The target is a DUF7344 domain-containing protein from Halobacteria, possibly a single domain of it.

Target sequence: MLDSSTLFDLLGERNRRRLLLLLCEEESVTVPDGLRTRGATAREDSGALGANPEDERGSDQLTLRLRHCHLPKLEEEGLVRWDREAGTVTRGPRFASVEPALELIAANPEKFPGDLL

Starting minibinder sequence: MSLLEKISEEQIKAIEEKAESFVDKLKGLSPEEQKEAIKKFDEELDAFLEKEFGDDVENYKFLFVLILLSFYNN

Predicted starting complex, target first:
Amino acid sequence: MLDSSTLFDLLGERNRRRLLLLLCEEESVTVPDGLRTRGATAREDSGALGANPEDERGSDQLTLRLRHCHLPKLEEEGLVRWDREAGTVTRGPRFASVEPALELIAANPEKFPGDLL
Amino acid sequence: MSLLEKISEEQIKAIEEKAESFVDKLKGLSPEEQKEAIKKFDEELDAFLEKEFGDDVENYKFLFVLILLSFYNN
Repeated sequence: MLDSSTLFDLLGERNRRRLLLLLCEEESVTVPDGLRTRGATAREDSGALGANPEDERGSDQLTLRLRHCHLPKLEEEGLVRWDREAGTVTRGPRFASVEPALELIAANPEKFPGDLL
Repeated sequence: MSLLEKISEEQIKAIEEKAESFVDKLKGLSPEEQKEAIKKFDEELDAFLEKEFGDDVENYKFLFVLILLSFYNN
């Protein structure tokens, strides 16, 4: 069982929490694009400018942190599975440890303090 | 059986009160002091959760930490 200090650090980063929340509803999440588009930016990359294959809308820093920090941390604890070639993230073998808590909070936003998003 | 099916409103409130009280103790501490306080709190938290819930302590511990973070960030 993870101790409180490890859990506080692991869950303390917003993008890690948002990814875990997405995985409660989605069988897979494409990273980084799936996480960026959840904000309902719905901002079409449809413009010709957005057609650049190397164009990572949003923050390049987010992409780097996801690949080098967040996904490795979550994967190490078994909370996610990360297919680096496909760029997809799915629930890991220990996801059941956090899923009920995330679902309870998501279902009762007015009952719980603050905004975890 | 999931946390959603097992936890009562009274149990949620107990977790919230414990988390809010602990956040108050963290206020005014340096980041390094906060890490030490959370580390020292771990044994107390495990004992509280075992007493209140018995089984599924890890699920309740995740819930506690998420609630703690909610108070901490606000």

All structures and outcomes described here are model predictions, and none comes from an experiment.

The first variant changes binder glutamate 16 to leucine, leucine 45 to tyrosine and glutamate 58 to leucine, and computes as strongly negative for binding against the starting sequence. Glu58 forms a salt bridge with target Arg94 and a hydrogen bond with Ser97; leucine can make neither and only rests against Ser97. Binder Val57 and Lys61 also lose contact with target Met1. Positions 16 and 45 hardly reach the target, so any effect they have is probably indirect. The starting design remains the parent sequence.

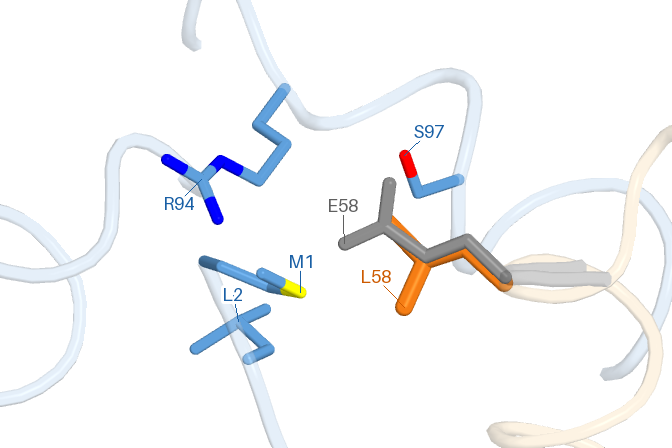
Binder glutamate 58 to leucine near target Met1, Arg94 and Ser97, with the old side chain gray, the new one orange and target residues blue. The close-ups each come from a single predicted structure, whose polar contacts are dashed; the text counts only contacts that most of the models share.

Carrying leucine 66 to isoleucine, leucine 68 to isoleucine and leucine 69 to tyrosine, the binder is probably much weaker than the parent sequence. Ile66 keeps target Leu11 and Ile105 but trades Ala101 and Leu102 for Leu116, while Ile68 stays on target Phe8. Tyr69 adds contact with target Arg17 and a hydrogen bond to the Phe8 backbone. These additions evidently do not compensate, perhaps because the reshaped side chains fit less well along the binder's fourth helix.

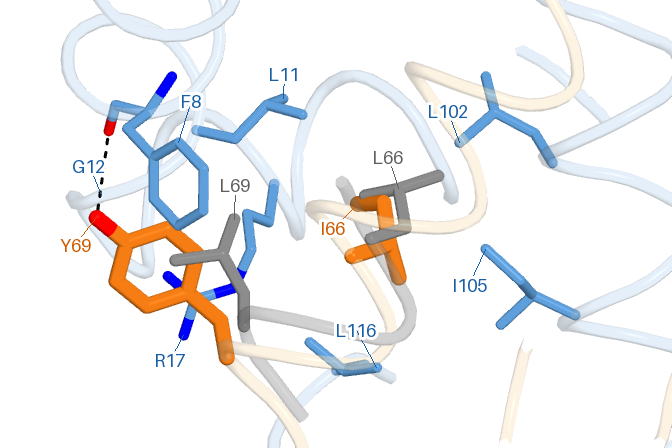
Leucine 66 to isoleucine and leucine 69 to tyrosine, near target Phe8, Leu11, Arg17 and Ile105.

The likely effect of aspartate 42 to asparagine, phenylalanine 62 to aspartate and leucine 63 to phenylalanine is that binding gets far weaker. No reliable complex emerges, so only the old contacts can guide us. Phe62 lies against target Leu7, Leu11 and Val98, where a buried carboxylate would be costly. The variant also removes the charge from Asp42, which hydrogen bonds to target Ser4, and enlarges the side chain facing target Leu104.

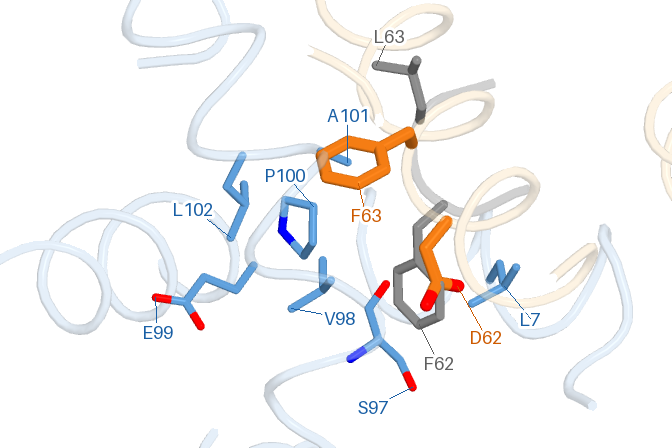
Phenylalanine 62 to aspartate and leucine 63 to phenylalanine, overlaid on the parent pose near target Leu7, Val98 and Ala101.

Glutamate 58 to aspartate with phenylalanine 71 to isoleucine computes as negative for binding. Aspartate keeps the charge but is one carbon shorter, and it misses the bonds to target Arg94 and Ser97. Neighboring binder Asn59 loses its hydrogen bonds to the backbone of target Ala96 and Ser97, and Ile71 gives up the contact that Phe71 makes with target Pro113. Reach may matter at both positions.

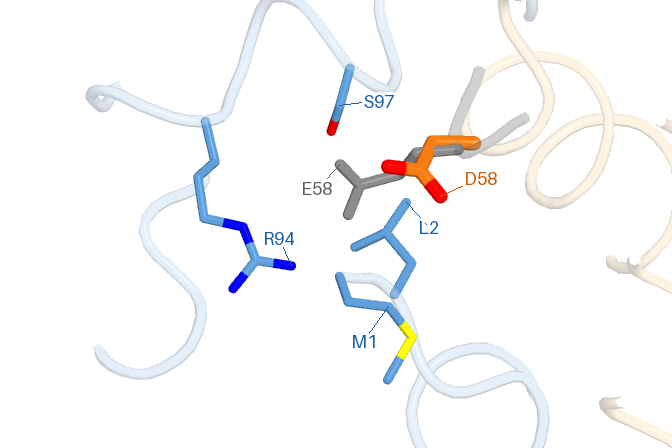
Glutamate 58 to aspartate, near target Met1, Arg94 and Ser97.

With leucine 45 to alanine, leucine 63 to tyrosine and isoleucine 67 to valine, the binder is expected to be much weaker than the parent sequence. Tyr63 shifts from target Ala101 toward Phe112, and binder Ile12 loses its own contact with Phe112, which suggests crowding. The salt bridge from binder Glu9 to target Lys111 also goes. Val67 and Ala45 keep their predecessors' partners, though smaller side chains could leave gaps within the binder.

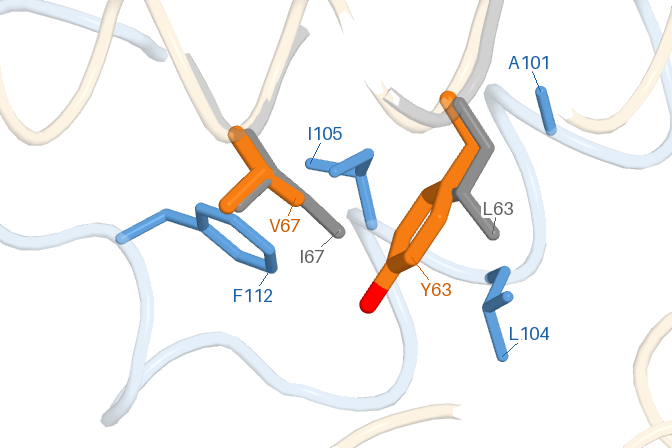
Leucine 63 to tyrosine and isoleucine 67 to valine, near target Ala101, Leu104, Ile105 and Phe112.

Isoleucine 7 to proline, leucine 45 to proline and asparagine 74 to threonine are likely to weaken binding greatly. The variant cannot be placed on the target with confidence. Of the original residues, only Ile7 makes a substantial contact, with target Leu104. Position 45 lies in the binder's third helix, however, where proline would remove a backbone hydrogen bond and could disturb the fold.

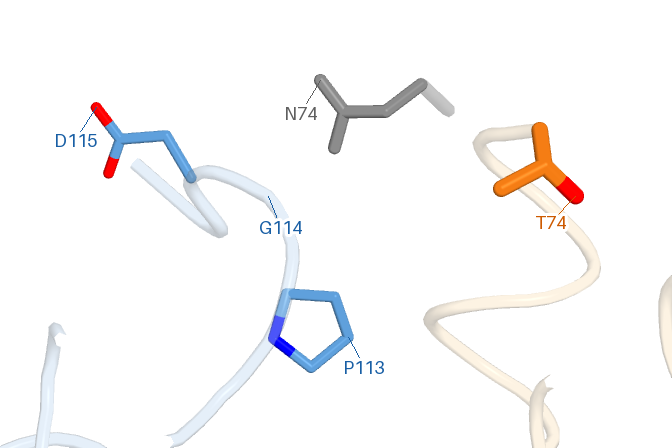
Asparagine 74 to threonine, overlaid on the parent pose near target Pro113, Gly114 and Asp115.

Computed against the parent sequence, leucine 63 to proline, leucine 68 to phenylalanine and phenylalanine 71 to leucine are strongly negative for binding. The pose is again unreliable. All three sit in the fourth helix, where the original residues meet target Leu104, Phe8 and Pro113, respectively. A proline kink in this main contact helix is a plausible cause, though it is not tested alone.

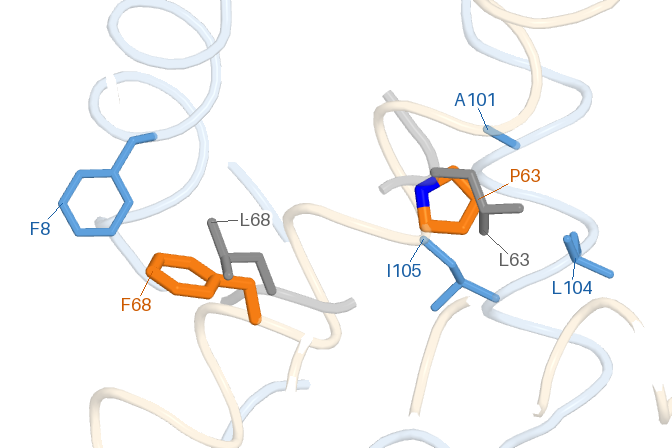
Leucine 63 to proline and leucine 68 to phenylalanine, with target Phe8, Ala101, Leu104 and Ile105.

Carrying asparagine 59 to leucine and phenylalanine 62 to leucine, the binder is probably weaker than the parent sequence. Leu59 touches target Pro100 and Ala101, but it lacks the amide with which Asn59 bonds to the backbone of Ala96 and Ser97. Leu62 keeps target Leu7 and Val98 and exchanges Leu11 and Ser97 for Ala101. The added nonpolar contact at position 59 may be poor payment for the lost hydrogen bonds.

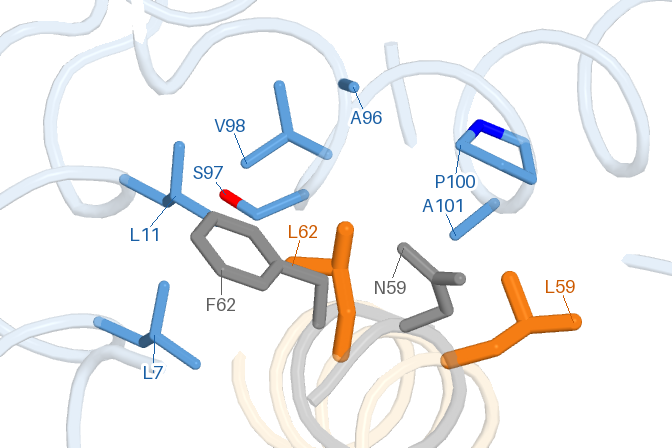
Phenylalanine 62 to leucine and asparagine 59 to leucine, near target Leu7, Ala96, Ser97 and Val98.

The likely effect of leucine 69 to isoleucine and serine 70 to glycine is that binding gets stronger. Ile69 retains target Phe8, Leu11 and Gly12 and now reaches Leu116. Gly70 gives up the serine's hydrogen bonds to the backbone of target Pro113 and Gly114, so those bonds appear dispensable. Removing that side chain may let the helix settle more comfortably against the target's C-terminal loop. Both mutations enter the parent sequence.

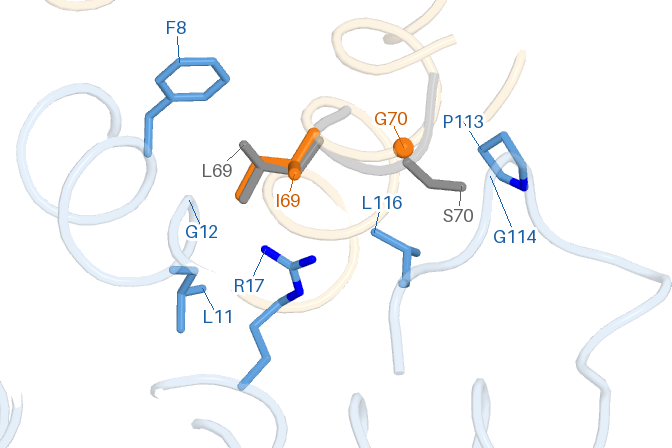
Leucine 69 to isoleucine and serine 70 to glycine, near target Phe8, Leu11, Pro113 and Leu116.

Leucine 4 to phenylalanine, glutamate 9 to tryptophan and aspartate 42 to asparagine compute as strongly negative for binding against this new parent. No dependable pose results. The variant puts a ring where Leu4 meets target Leu104 and removes the acid that pairs with target Lys111. Both variants with Asn42 lack a reliable complex, which hints that the negative charge beside target Ser4 matters, although each carries other substantial mutations.

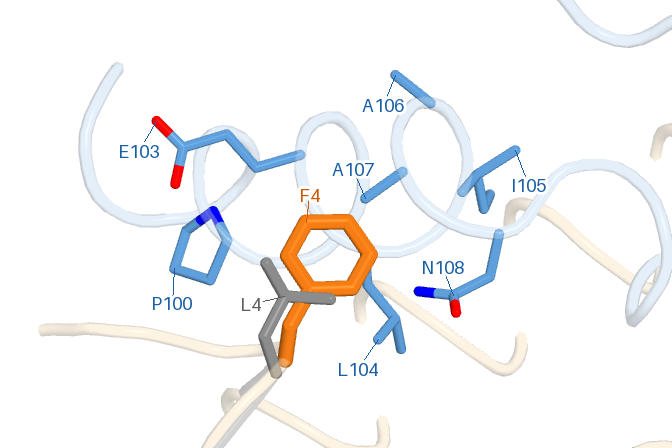
Leucine 4 to phenylalanine, overlaid on the parent pose near target Pro100, Glu103 and Leu104.

With isoleucine 12 to phenylalanine and aspartate 42 to glutamate, the binder is probably weaker than the parent sequence. Phe12 lies against target Lys111 instead of Phe112. Glu42 preserves the hydrogen bonds to target Ser4 but loses the close packing against Asp3 and Ser4. Binder Leu3 and Ile7 also leave target Pro100 and Leu104, suggesting that the larger side chains shift the fit in this sequence.

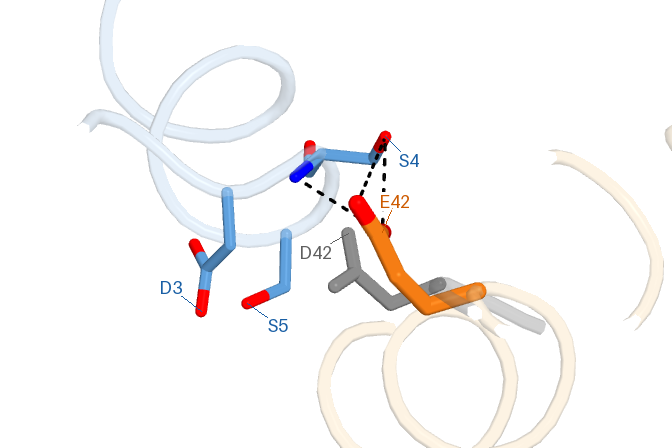
Aspartate 42 to glutamate, near target Asp3, Ser4 and Ser5.

Binding is likely to get much weaker with leucine 3 to glutamine, isoleucine 12 to alanine and glutamate 58 to methionine. Polar Gln3 abandons target Pro100 and Ala101, and Ala12 no longer reaches target Phe112. Met58 finds nonpolar partners in target Met1, Leu2, Leu7 and Val98, but the polar bonds at this position disappear, as do those of binder Asn59. Losses at several edges of the interface may add up.

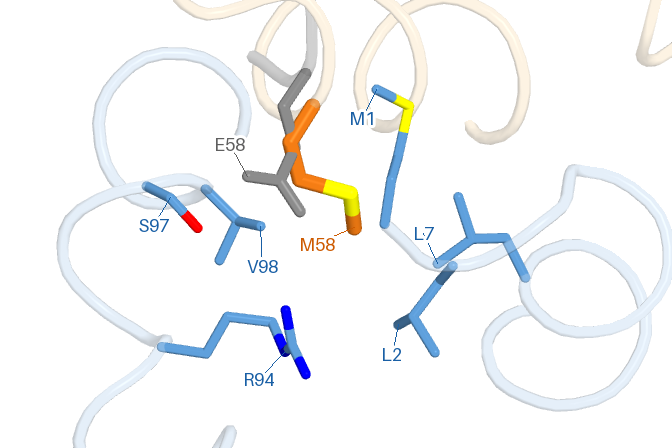
Glutamate 58 to methionine, near target Met1, Leu7, Arg94 and Val98.

Isoleucine 12 to phenylalanine, isoleucine 38 to methionine and phenylalanine 62 to alanine compute as positive for binding. This time Phe12 stays on target Phe112. Met38 keeps target Ser4, Ser5 and Phe8 and adds a hydrogen bond from its own backbone to Ser4. Ala62 retains only target Val98 from the ring's broad footprint, while binder Asn59, Leu63 and Val65 gain contacts. A small, uncharged residue may let the helix seat differently, though no mutation can be credited alone. All three join the parent sequence.

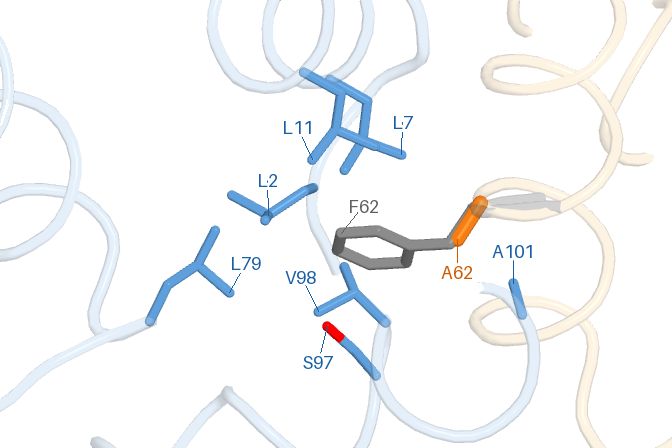
Phenylalanine 62 to alanine, near target Leu7, Leu11, Leu79 and Val98.

Carrying leucine 45 to methionine, leucine 63 to phenylalanine and asparagine 74 to leucine, the binder is probably far weaker than the updated parent. Met45 gains target Ser4 and Phe63 gains Ala101, while Leu74 slips away from target Gly114. Binder Asn59 and Met38 both lose their hydrogen bonds to the target. As with tyrosine, a ring at position 63 may be too bulky for the helix to seat properly.

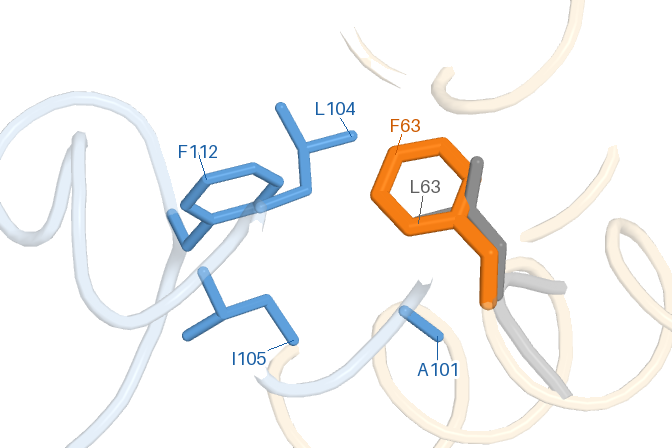
Leucine 63 to phenylalanine, near target Ala101, Leu104 and Phe112.

The expected effect of glutamate 58 to arginine, phenylalanine 71 to isoleucine and tyrosine 72 to phenylalanine is weaker binding. Arg58 keeps target Met1 but leaves Ser97, and binder Asn59 again loses its bonds to the target backbone. A positive charge may be unwelcome near target Arg94, although this parent no longer shows the salt bridge. Ile71 holds on to target Pro113, whereas Phe72 loses steady contact with Phe8.

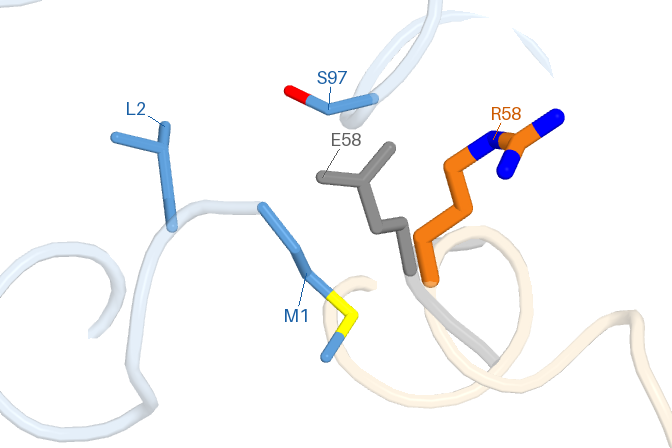
Glutamate 58 to arginine, near target Met1, Leu2 and Ser97.

Leucine 66 to phenylalanine with tyrosine 72 to lysine computes as negative for binding. Phe66 keeps target Leu11, Ala101 and Ile105 and adds Arg17 and Leu102, and Lys72 still touches target Phe8. However, binder Ile69 loses target Gly12, and binder Asp42 comes close to the like charge of target Asp3. The ring may overfill its pocket, or lysine may cover Phe8 less well than tyrosine.

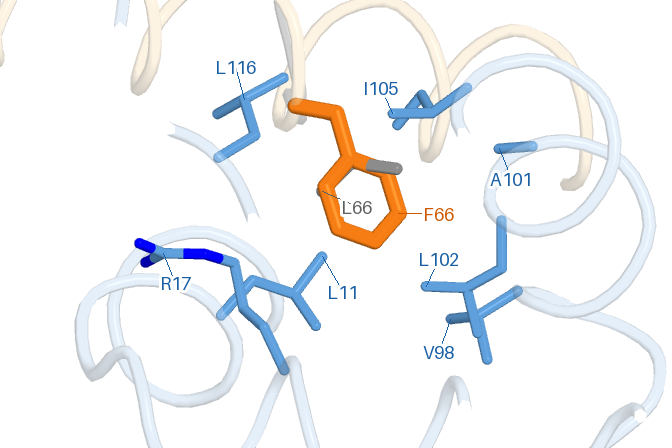
Leucine 66 to phenylalanine, near target Leu11, Arg17, Leu102 and Ile105.

With methionine 1 to serine, glutamate 16 to serine and aspartate 42 to glutamate, the binder is probably stronger than the parent sequence. Ser1 picks up target Glu103, and Ser16 has no steady partner. Glu42 keeps the hydrogen bonds to target Ser4 while packing against both Asp3 and Ser4, though the bond from the binder's Met38 backbone disappears. Glu42 also appears in an earlier, unfavorable variant, so its value may depend on context, or the serines may supply the gain. All three mutations are carried forward.

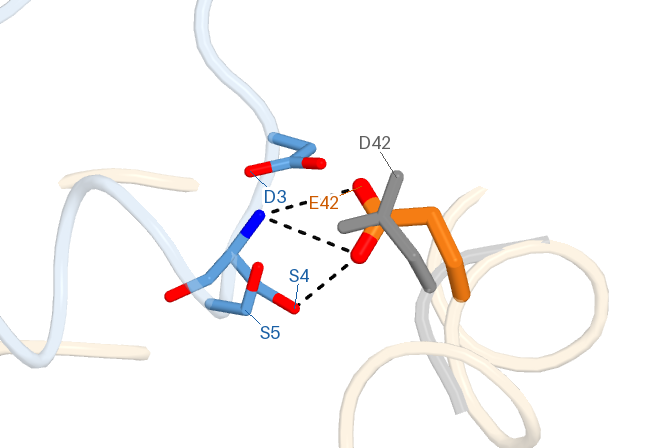
Aspartate 42 to glutamate, with target Asp3, Ser4 and Ser5.

Leucine 26 to tyrosine, glutamate 58 to tyrosine and isoleucine 67 to leucine are likely to make binding much weaker. Tyr26 only grazes target Phe8, which Leu26 contacts closely, and Leu67 keeps target Phe112 but loses Pro113. Tyr58 makes a hydrogen bond to target Ser97, yet binder Asn59 loses its bonds to the target backbone and its contact with Pro100. The ring may displace its neighbor.

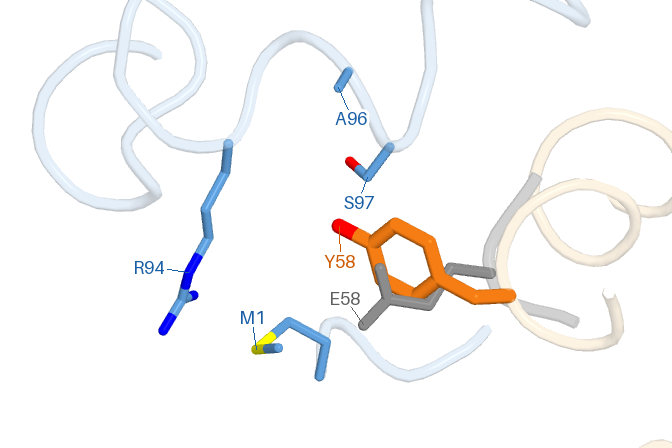
Glutamate 58 to tyrosine, near target Met1, Arg94, Ala96 and Ser97.

Computed against the parent sequence, asparagine 59 to leucine with glycine 70 to alanine is negative for binding. Leu59 stays on target Pro100 but again cannot bond to the backbone of Ala96 and Ser97. Ala70 gains target Pro113 and Leu116, while binder Ile67 loses Pro113 and Asn74 loses Gly114. Even a methyl group may push this loop away, although the lost hydrogen bonds could equally explain the result.

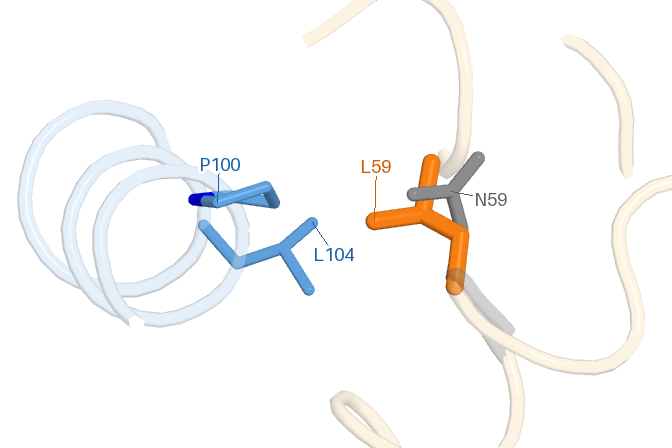
Asparagine 59 to leucine near target Pro100 and Leu104, with the parent binder overlaid on the variant's pose.

The best design is the variant that introduces Ser1, Ser16 and Glu42, and it inherits Phe12, Met38, Ala62, Ile69 and Gly70. It has a confidently modelled interface and is predicted to bind far better than the starting design.

Final sequence: SSLLEKISEEQFKAISEKAESFVDKLKGLSPEEQKEAMKKFEEELDAFLEKEFGDDVENYKALFVLILIGFYNN

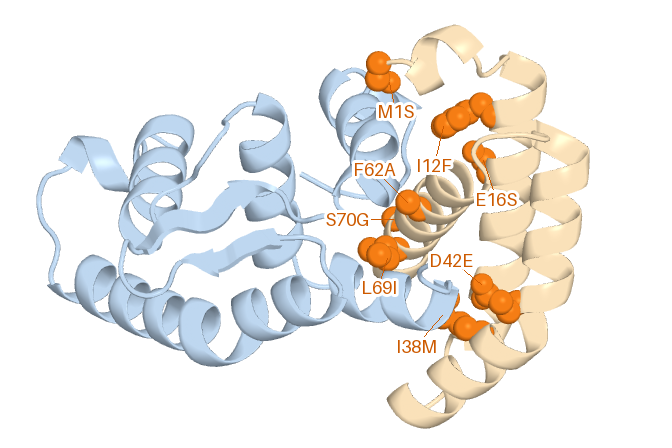
The final complex, with the target pale blue, the binder pale orange and side chains that differ from the start as orange spheres.

The predictions favor a binder whose fourth helix presents medium-sized aliphatic side chains to the target's nonpolar surface: Leu63 on target Ala101, Leu104 and Phe112, Leu66 on Leu11, Leu102 and Ile105, Ile67 on Phe112 and Pro113, and Ile69 on Phe8, Leu11 and Leu116. The best design leaves room with alanine at 62 and glycine at 70. Around this center, binder Leu26, Met38, Leu68 and Tyr72 cover target Phe8, Phe12 and Phe71 meet target Phe112 and Pro113, and Leu3 and Leu4 rest on target Pro100 and Leu104.

At the edges, the predictions favor an acid at binder position 42 to bond with target Ser4, glutamate at 58 beside target Ser97, and asparagine at 59 to bond with the backbone of target Ala96 and Ser97. Every variant that replaces Glu58 or Asn59 fares worse, as does every one that replaces Leu45, which may support the binder's own fold. The predictions also argue against aromatic rings at 63, 66 and 69, a charge at 62 and proline within helices. Because every variant combines mutations, these preferences are inferences, but they suggest that a close fit with the key hydrogen bonds intact matters more than added bulk.